Tuning a nanobody against a YlxR family protein

The target is a YlxR family protein from Actinomycetota, possibly a single domain of it. The site is a patch of strand, loop and helix where a charged stretch near the N-terminus meets a short cysteine- and proline-containing loop.

Target sequence: MSPERTCIGCRSTRHPDELLRVALIDRSLTIGAKAGGRGAWICPTEQCINSAEKRRALPRALRTEVPREAYEKLREAIISETVFSSDRSFVKR

Starting nanobody (VHH): QVQLQESGGGLVQAGGSLRLSCAASGSTVSSNYVTWYRQAPGKQREWVATMYNENVKRYASSVEGRFTLSRDNAKNTVYLQMNSLKPEDTAVYYCNLNQGPDKYWGQGTQVTVSS

Folding the sequences together gives this model.
């Protein structure tokens, strides 16, 4: 069995392929990268994104500021069929 | 008490189709994440697909484009439509439901794909 990861929104444990990874890679926040940088895992649902935003869980986990626009990009990403198949840089530090 | 019952497995020739069902009682499929796993003889259990809600579904790369999740809330059942089946899809398929800290598993249903 592949090691499970904890969703930073709801704290359930799941196979990493069931989750969306947000990572700081080369001073950019990226969505969907499988490796590299400092990362956090989240269920691809608005409920878990909203919970993580309210708790400021991403800034703590990534050790960087996460602007409101990043959360909006995450919400957009969960609607698209391609959200789990490509990296997307959306915030540069 | 939460119970899950898989059904719809069987023997099929390569290129064929099957639809698996996971019927739940004691909990609702619309309020929980429902996941399909599979296990072939001598191998570790492998993630197949997860339905997070009606709009968000994820599939293992080995099955994407061939398998489709759906559900019927009135029947409290999640379906896995399996098309273009290959011999490597042969396995016991399990559904899984998480309710709070508890994980519930069905007994599994055998899918055998002959070449």
């Amino acid at each position: 069995m592949s090691p499970e990861r904890t969703c930073i929104g709801c704290r359930s444990t799941r196979h990493p392929d069931e989750l969306l990874r947000v990572a700081l890679i080369d001073r950019s926040l990226t969505i969907g990268a499988k490796a590299g940088g400092r990362g956090a895992w989240i269920c691809p649902t608005e409920q878990c994104i909203n919970s993580a935003e309210k708790r400021r869980a991403l800034p703590r986990a990534l050790r960087t500021e996460v602007p409101r626009e990043a959360y909006e990009k995450l919400r957009e990403a969960i609607i698209s069929e391609t959200v789990f198949s490509s990296d997307r840089s959306f915030v540069k530090r | 008490q939460v119970q899950l019952q898989e059904s719809g497995g069987g023997l099929v020739q390569a290129g064929g189709s099957l639809r698996l069902s996971c019927a739940a009682s004691g909990s609702t499929v619309s309020s929980n994440y429902v996941t399909w796993y599979r296990q072939a003889p001598g191998k570790q259990r492998e993630w197949v697909a997860t339905m997070y809600n009606e709009n968000v579904k994820r599939y293992a790369s080995s099955v994407e484009g061939r398998f489709t999740l759906s559900r019927d809330n009135a029947k409290n059942t999640v379906y896995l439509q399996m098309n273009s089946l290959k011999p490597e899809d042969t396995a016991v398929y399990y559904c899984n439901l998480n309710q709070g800290p508890d994980k519930y598993w069905g007994q599994g249903t055998q899918v055998t794909v002959s070449s």

Numbering is sequential along each chain, not an antibody scheme. All structures and binding changes here come from computational predictions for each mutant, not from measurements.

1. Thr50Arg replaces a CDR2 threonine that lies against target Glu18 and hydrogen-bonds to it. The predicted effect is a looser hold than the starting design's. No reliable pose emerges. Arginine complements glutamate in charge, but is probably too long for a spot that threonine already bridges.

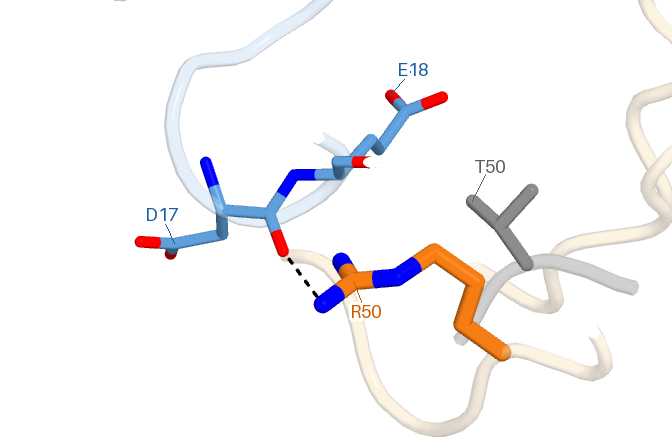
Thr50Arg near target Asp17 and Glu18, with the old side chain gray, the new one orange and target residues blue. These views use one predicted model apiece and draw its polar contacts as dashes; the description keeps to bonds found in a majority of the models.

2. Arg58Phe swaps a CDR2 arginine that touches target Asp17 and Glu18 and hydrogen-bonds to the Asp17 backbone. In this mutant the modelled hold is weaker, and the pose is uncertain. Phenylalanine offers neither a hydrogen-bond donor nor a positive charge, which likely matters beside two acidic residues.

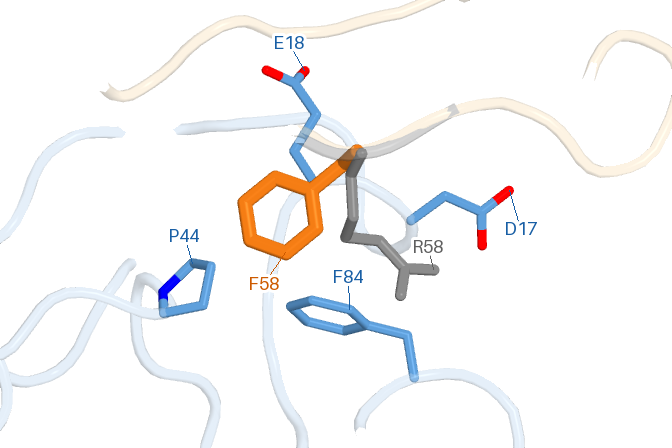
Arg58Phe overlaid on the earlier pose, with target Asp17, Glu18, Pro44 and Phe84.

3. Arg58Glu changes the same arginine, while Lys103Ser removes a CDR3 salt bridge to target Glu4. The thing to know about this pair is that it is predicted to weaken the interaction. There is no dependable pose. Repulsion from target Asp17 and Glu18, the missing salt bridge, or both could be responsible.

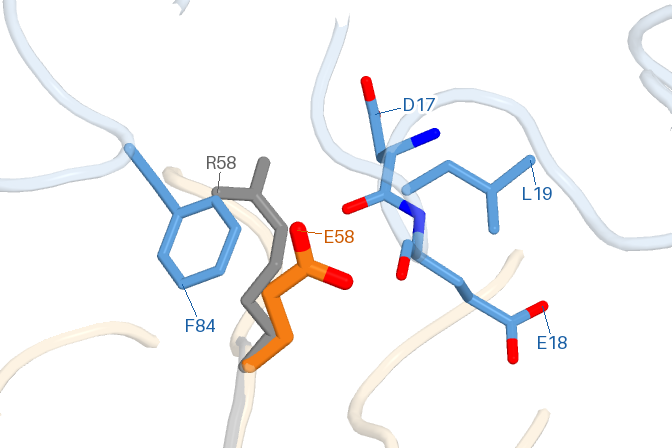
Arg58Glu overlaid on the earlier pose, with target Asp17, Glu18, Leu19 and Phe84.

4. Tyr33Pro replaces a CDR1 ring resting on target Arg14 and Cys43, and Asn98Gln lengthens a CDR3 residue that grazes Arg14. The computed effect is a tighter hold, making this the current lead. Pro33 keeps the Arg14 contact, while Gln98 only brushes target Ser12, Thr13 and Arg14. The pose shifts, and binder Tyr52 now reaches Arg14 and Cys43. A smaller residue at 33 may make room for it, though this mutant alone cannot separate the swaps.

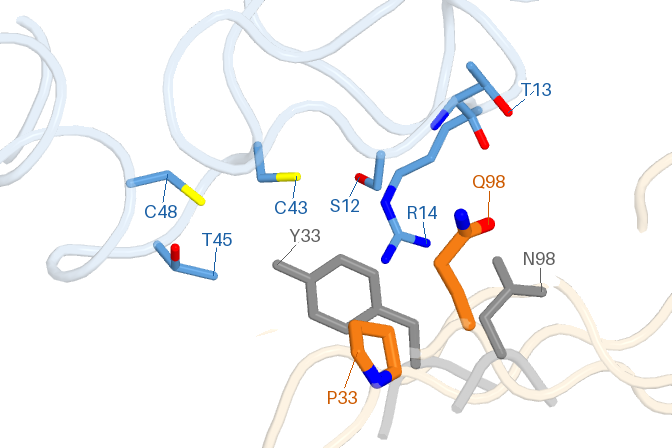
Tyr33Pro and Asn98Gln, with target Ser12, Thr13, Arg14 and Cys43.

5. Tyr52His alters the CDR2 ring that contacts target Arg14, Glu18, Cys43, Pro44 and Thr45 and hydrogen-bonds to the Glu18 backbone. Here the predicted hold is weaker than the current lead's. The pose is unresolved, but a smaller, more polar ring probably covers this patch less well.

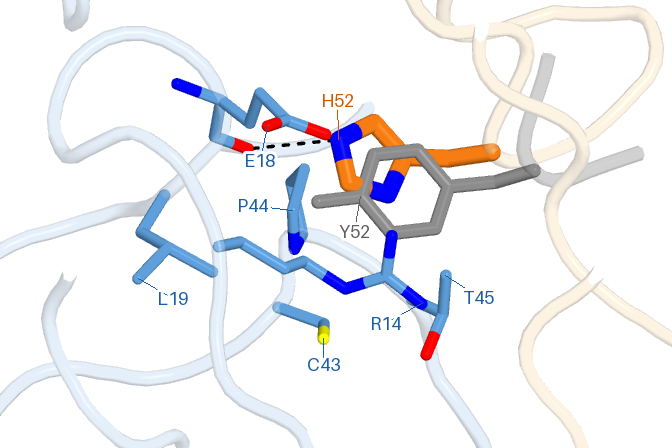
Tyr52His, with target Arg14, Glu18, Cys43, Pro44 and Thr45.

6. Gln98Asn restores the original asparagine where glutamine skims target Ser12, Thr13 and Arg14. This swap is predicted to strengthen the interaction and becomes the current lead. Asn98 hydrogen-bonds to the Thr13 backbone and lies against Arg14, and binder Lys103 gains contact with Thr13. The shorter amide seems better spaced for this strand. Only Tyr33Pro now differs from the start, so the proline is favorable on its own.

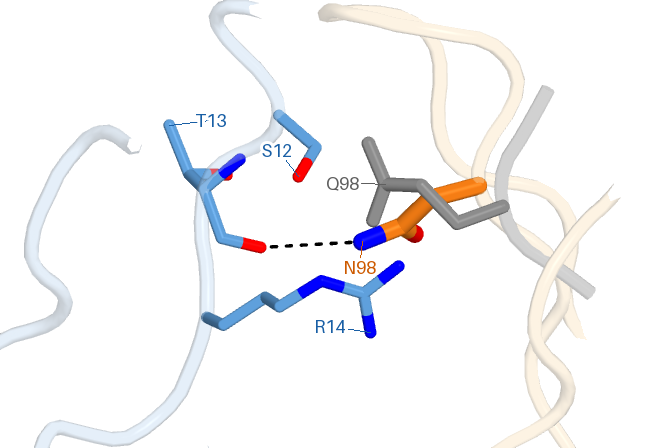
Gln98Asn, with target Ser12, Thr13 and Arg14.

7. Thr50Ser trims a hydrogen-bond partner of target Glu18, and Tyr52Gly removes the ring lying on target Arg14 and Cys43 through Thr45. The expected effect is a far looser hold. No trustworthy pose results. Losing the ring is the likelier cause, although the serine may contribute.

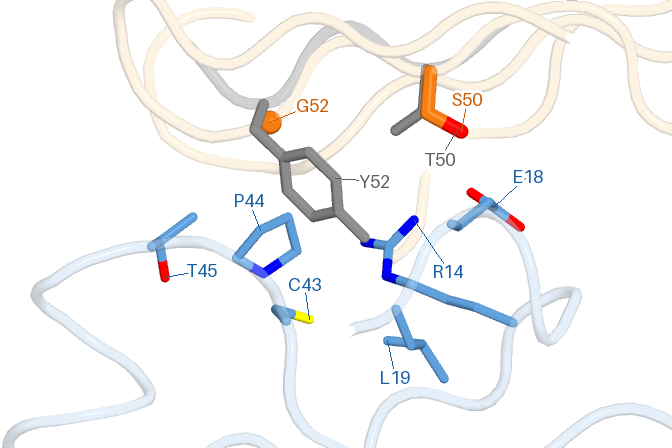
Thr50Ser and Tyr52Gly overlaid on the earlier pose, with target Arg14, Glu18 and Cys43 through Thr45.

8. Tyr52Ser exchanges that same ring, which also bonds to the target's Glu18 backbone, for a short hydroxyl side chain. In this mutant the computed hold is much weaker, with no settled pose. A hydroxyl evidently cannot stand in for the ring's reach and surface.

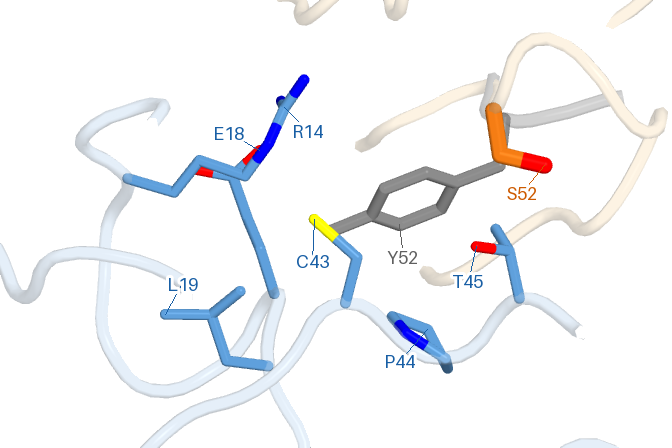
Tyr52Ser overlaid on the earlier pose, with target Arg14, Glu18 and Cys43 through Thr45.

9. Thr35Ile replaces a CDR1 residue hydrogen-bonded to target Arg14 and Glu18, and Asn98Met replaces the amide bonded to the target's Thr13 backbone. Together they are predicted to weaken the interaction greatly. The binder cannot be placed reliably. Both swaps put hydrophobic groups against polar partners, so either could explain the loss.

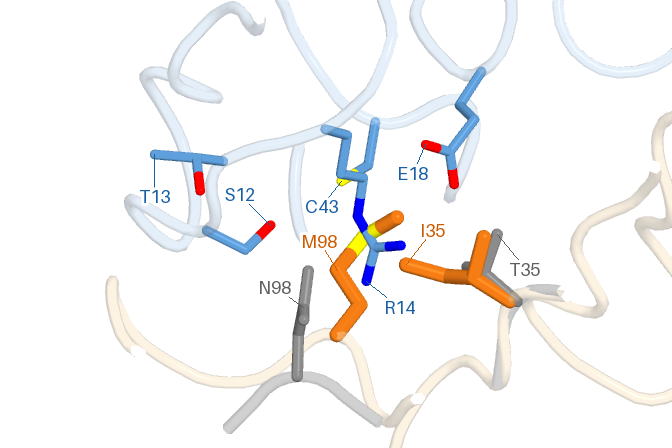
Thr35Ile and Asn98Met overlaid on the earlier pose, with target Ser12, Thr13, Arg14 and Glu18.

10. Tyr52Asp puts a short acid where the ring spans target Arg14 and the Cys43 loop. The modelled effect is a far looser hold. The binder adopts a different pose, with Asp52 just grazing target Asn50. Lost packing and a negative charge near target Glu18 probably both disfavor the earlier arrangement.

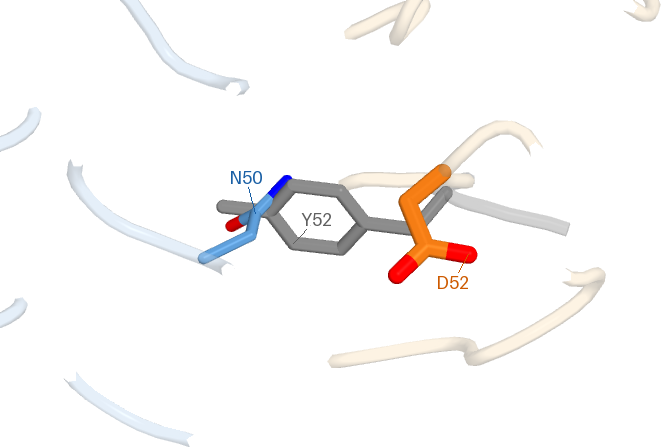
Tyr52Asp near target Asn50, with the old binder overlaid on the new pose.

11. Pro33Asn replaces the proline resting on target Arg14. The mutant's predicted hold is much weaker. Asn33 also rests on Arg14, so the contacts don't explain the drop. Proline's restraint of the CDR1 backbone may be what matters.

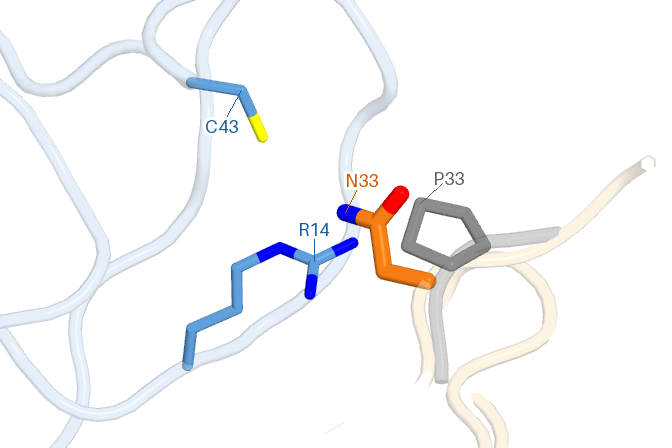
Pro33Asn, with target Arg14 and Cys43.

12. Val34Met changes a CDR1 residue with no consistent target contact, and Tyr52Phe removes the hydroxyl from the tyrosine bonded to the target's Glu18 backbone. The pair is predicted to strengthen the interaction greatly, and both swaps enter the current lead. Phe52 sits against target Arg14, Glu18, Cys43, Pro44 and Thr45, while Met34 makes no lasting contact. Binder Thr35 loses its bond to Glu18, and Lys103 its packing on target Thr13. A nonpolar ring may seat better, or methionine may adjust CDR1 from within; neither swap is tested alone.

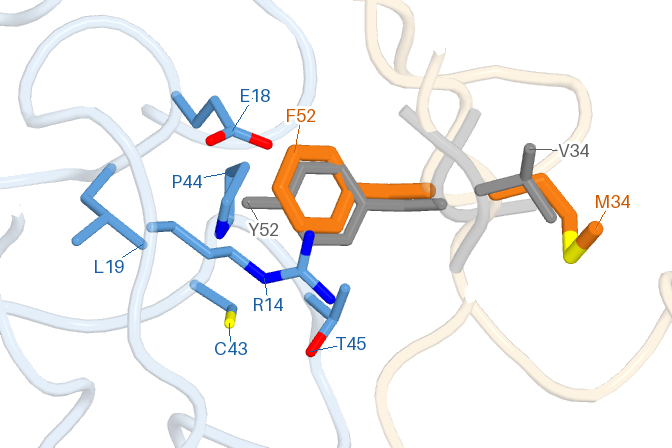
Val34Met and Tyr52Phe, with target Arg14, Glu18 and Cys43 through Thr45.

13. Pro33Leu enlarges a residue now only brushing target Arg14, and Gly100Lys adds a side chain where CDR3 skims target Cys10, Arg11 and Ser12. The predicted effect is a far looser hold, without a dependable pose. Losing proline may disturb CDR1, and lysine may crowd the target or be repelled by Arg11.

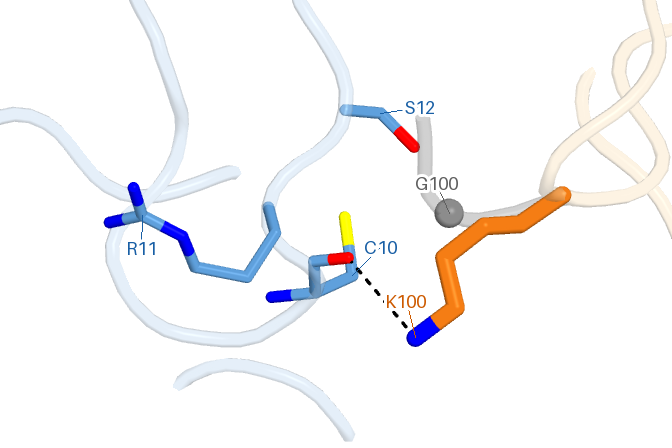
Gly100Lys, with target Cys10, Arg11 and Ser12.

14. Phe52Glu replaces the ring covering target Arg14, Glu18 and the Cys43 loop, and Gly100Gln changes the glycine beside target Arg11. In this mutant the expected hold is much weaker, and the pose is undetermined. An acid at 52 echoes Tyr52Asp and could suffice, leaving the glutamine's role unknown.

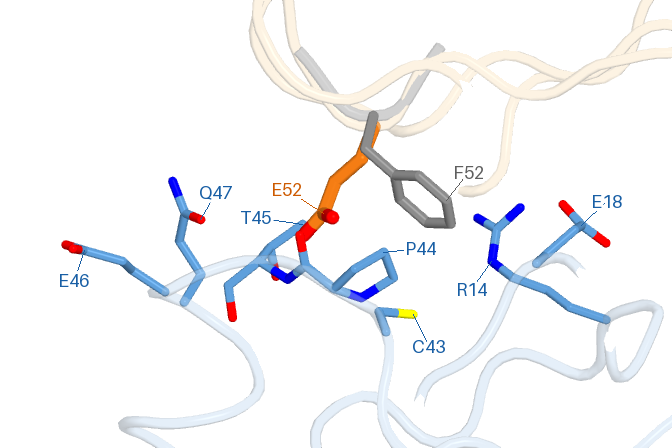
Phe52Glu overlaid on the earlier pose, with target Arg14, Glu18 and Cys43 through Gln47.

15. Phe52His puts a polar ring on that same patch. This swap is computed to weaken the interaction sharply. His52 hydrogen-bonds to the target's Glu18 backbone and touches Glu18, Pro44 and Thr45, but misses Arg14 and Cys43. Binder Thr35 also loses its bond to Arg14. Broad coverage appears to be worth more here than the backbone hydrogen bond.

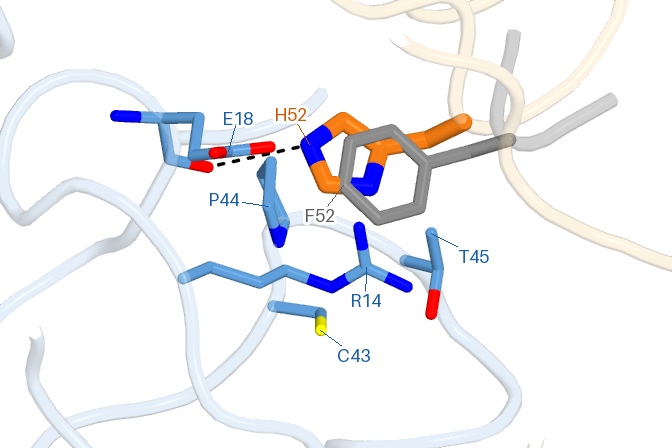
Phe52His, with target Arg14, Glu18, Cys43, Pro44 and Thr45.

16. Pro33Ile puts a branched side chain where proline lightly touches target Arg14. The modelled effect is a far looser hold. Ile33 presses against Arg14, and binder Asn98 trades its bond to target Ser12 for one to Arg14. Binder Thr35 loses its Arg14 bond, and Lys103 its salt bridge to target Glu4. As with asparagine, giving up proline may reshape CDR1, here unsettling the surrounding polar contacts.

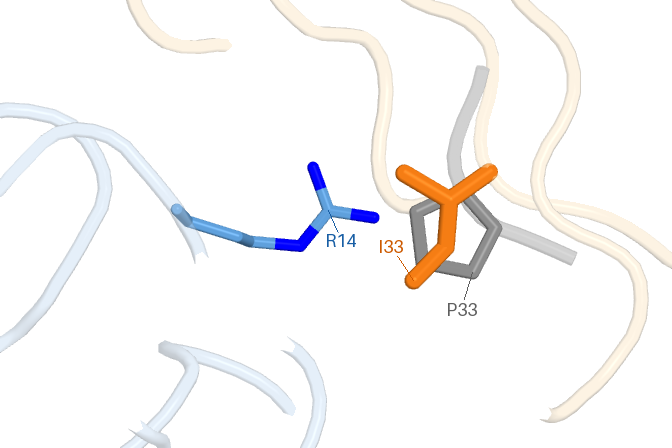
Pro33Ile, with target Arg14.

The best design overall is mutant 12, carrying Tyr33Pro, Val34Met and Tyr52Phe. Its predicted binding is far stronger than the starting design's, and its interface is modelled with confidence.

Final sequence: QVQLQESGGGLVQAGGSLRLSCAASGSTVSSNPMTWYRQAPGKQREWVATMFNENVKRYASSVEGRFTLSRDNAKNTVYLQMNSLKPEDTAVYYCNLNQGPDKYWGQGTQVTVSS

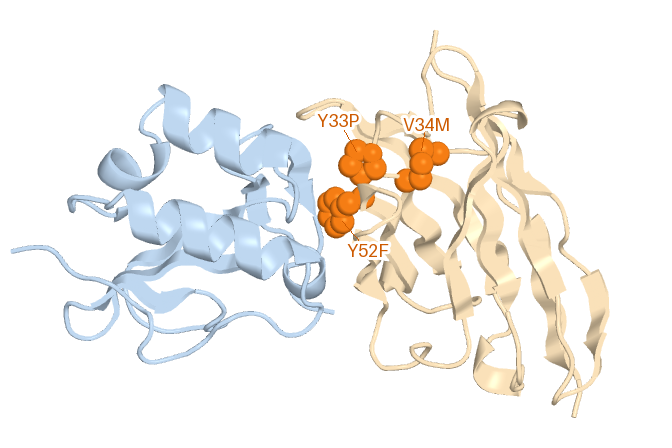
The whole final complex, with the target pale blue, the binder pale orange and side chains that differ from the start as orange spheres.

For this target, the predictions favor a large aromatic ring at binder position 52, spanning target Arg14, Glu18 and Cys43 through Thr45. Phenylalanine paired with Met34 does best. They also favor proline at 33, probably for loop shape, and asparagine over glutamine at 98, facing target Ser12 and Thr13.

Around that core, the favored binder keeps short hydrogen-bonding residues, with Thr35 meeting target Arg14 and Thr50 meeting target Glu18. Its positive side chains face acidic spots: Arg58 at the backbone of target Asp17 and Glu18, and Lys103 at target Glu4. Binder Tyr37, Trp47 and Val56 also make contact but are never varied.

The predictions argue against small residues, acids or histidine at 52, against replacing Pro33, and against arginine at 50 or losing the arginine at 58. Hydrophobic swaps at 35 and 98, serine at 103 and larger residues at 100 appear only in unfavorable pairs, so those warnings are less certain.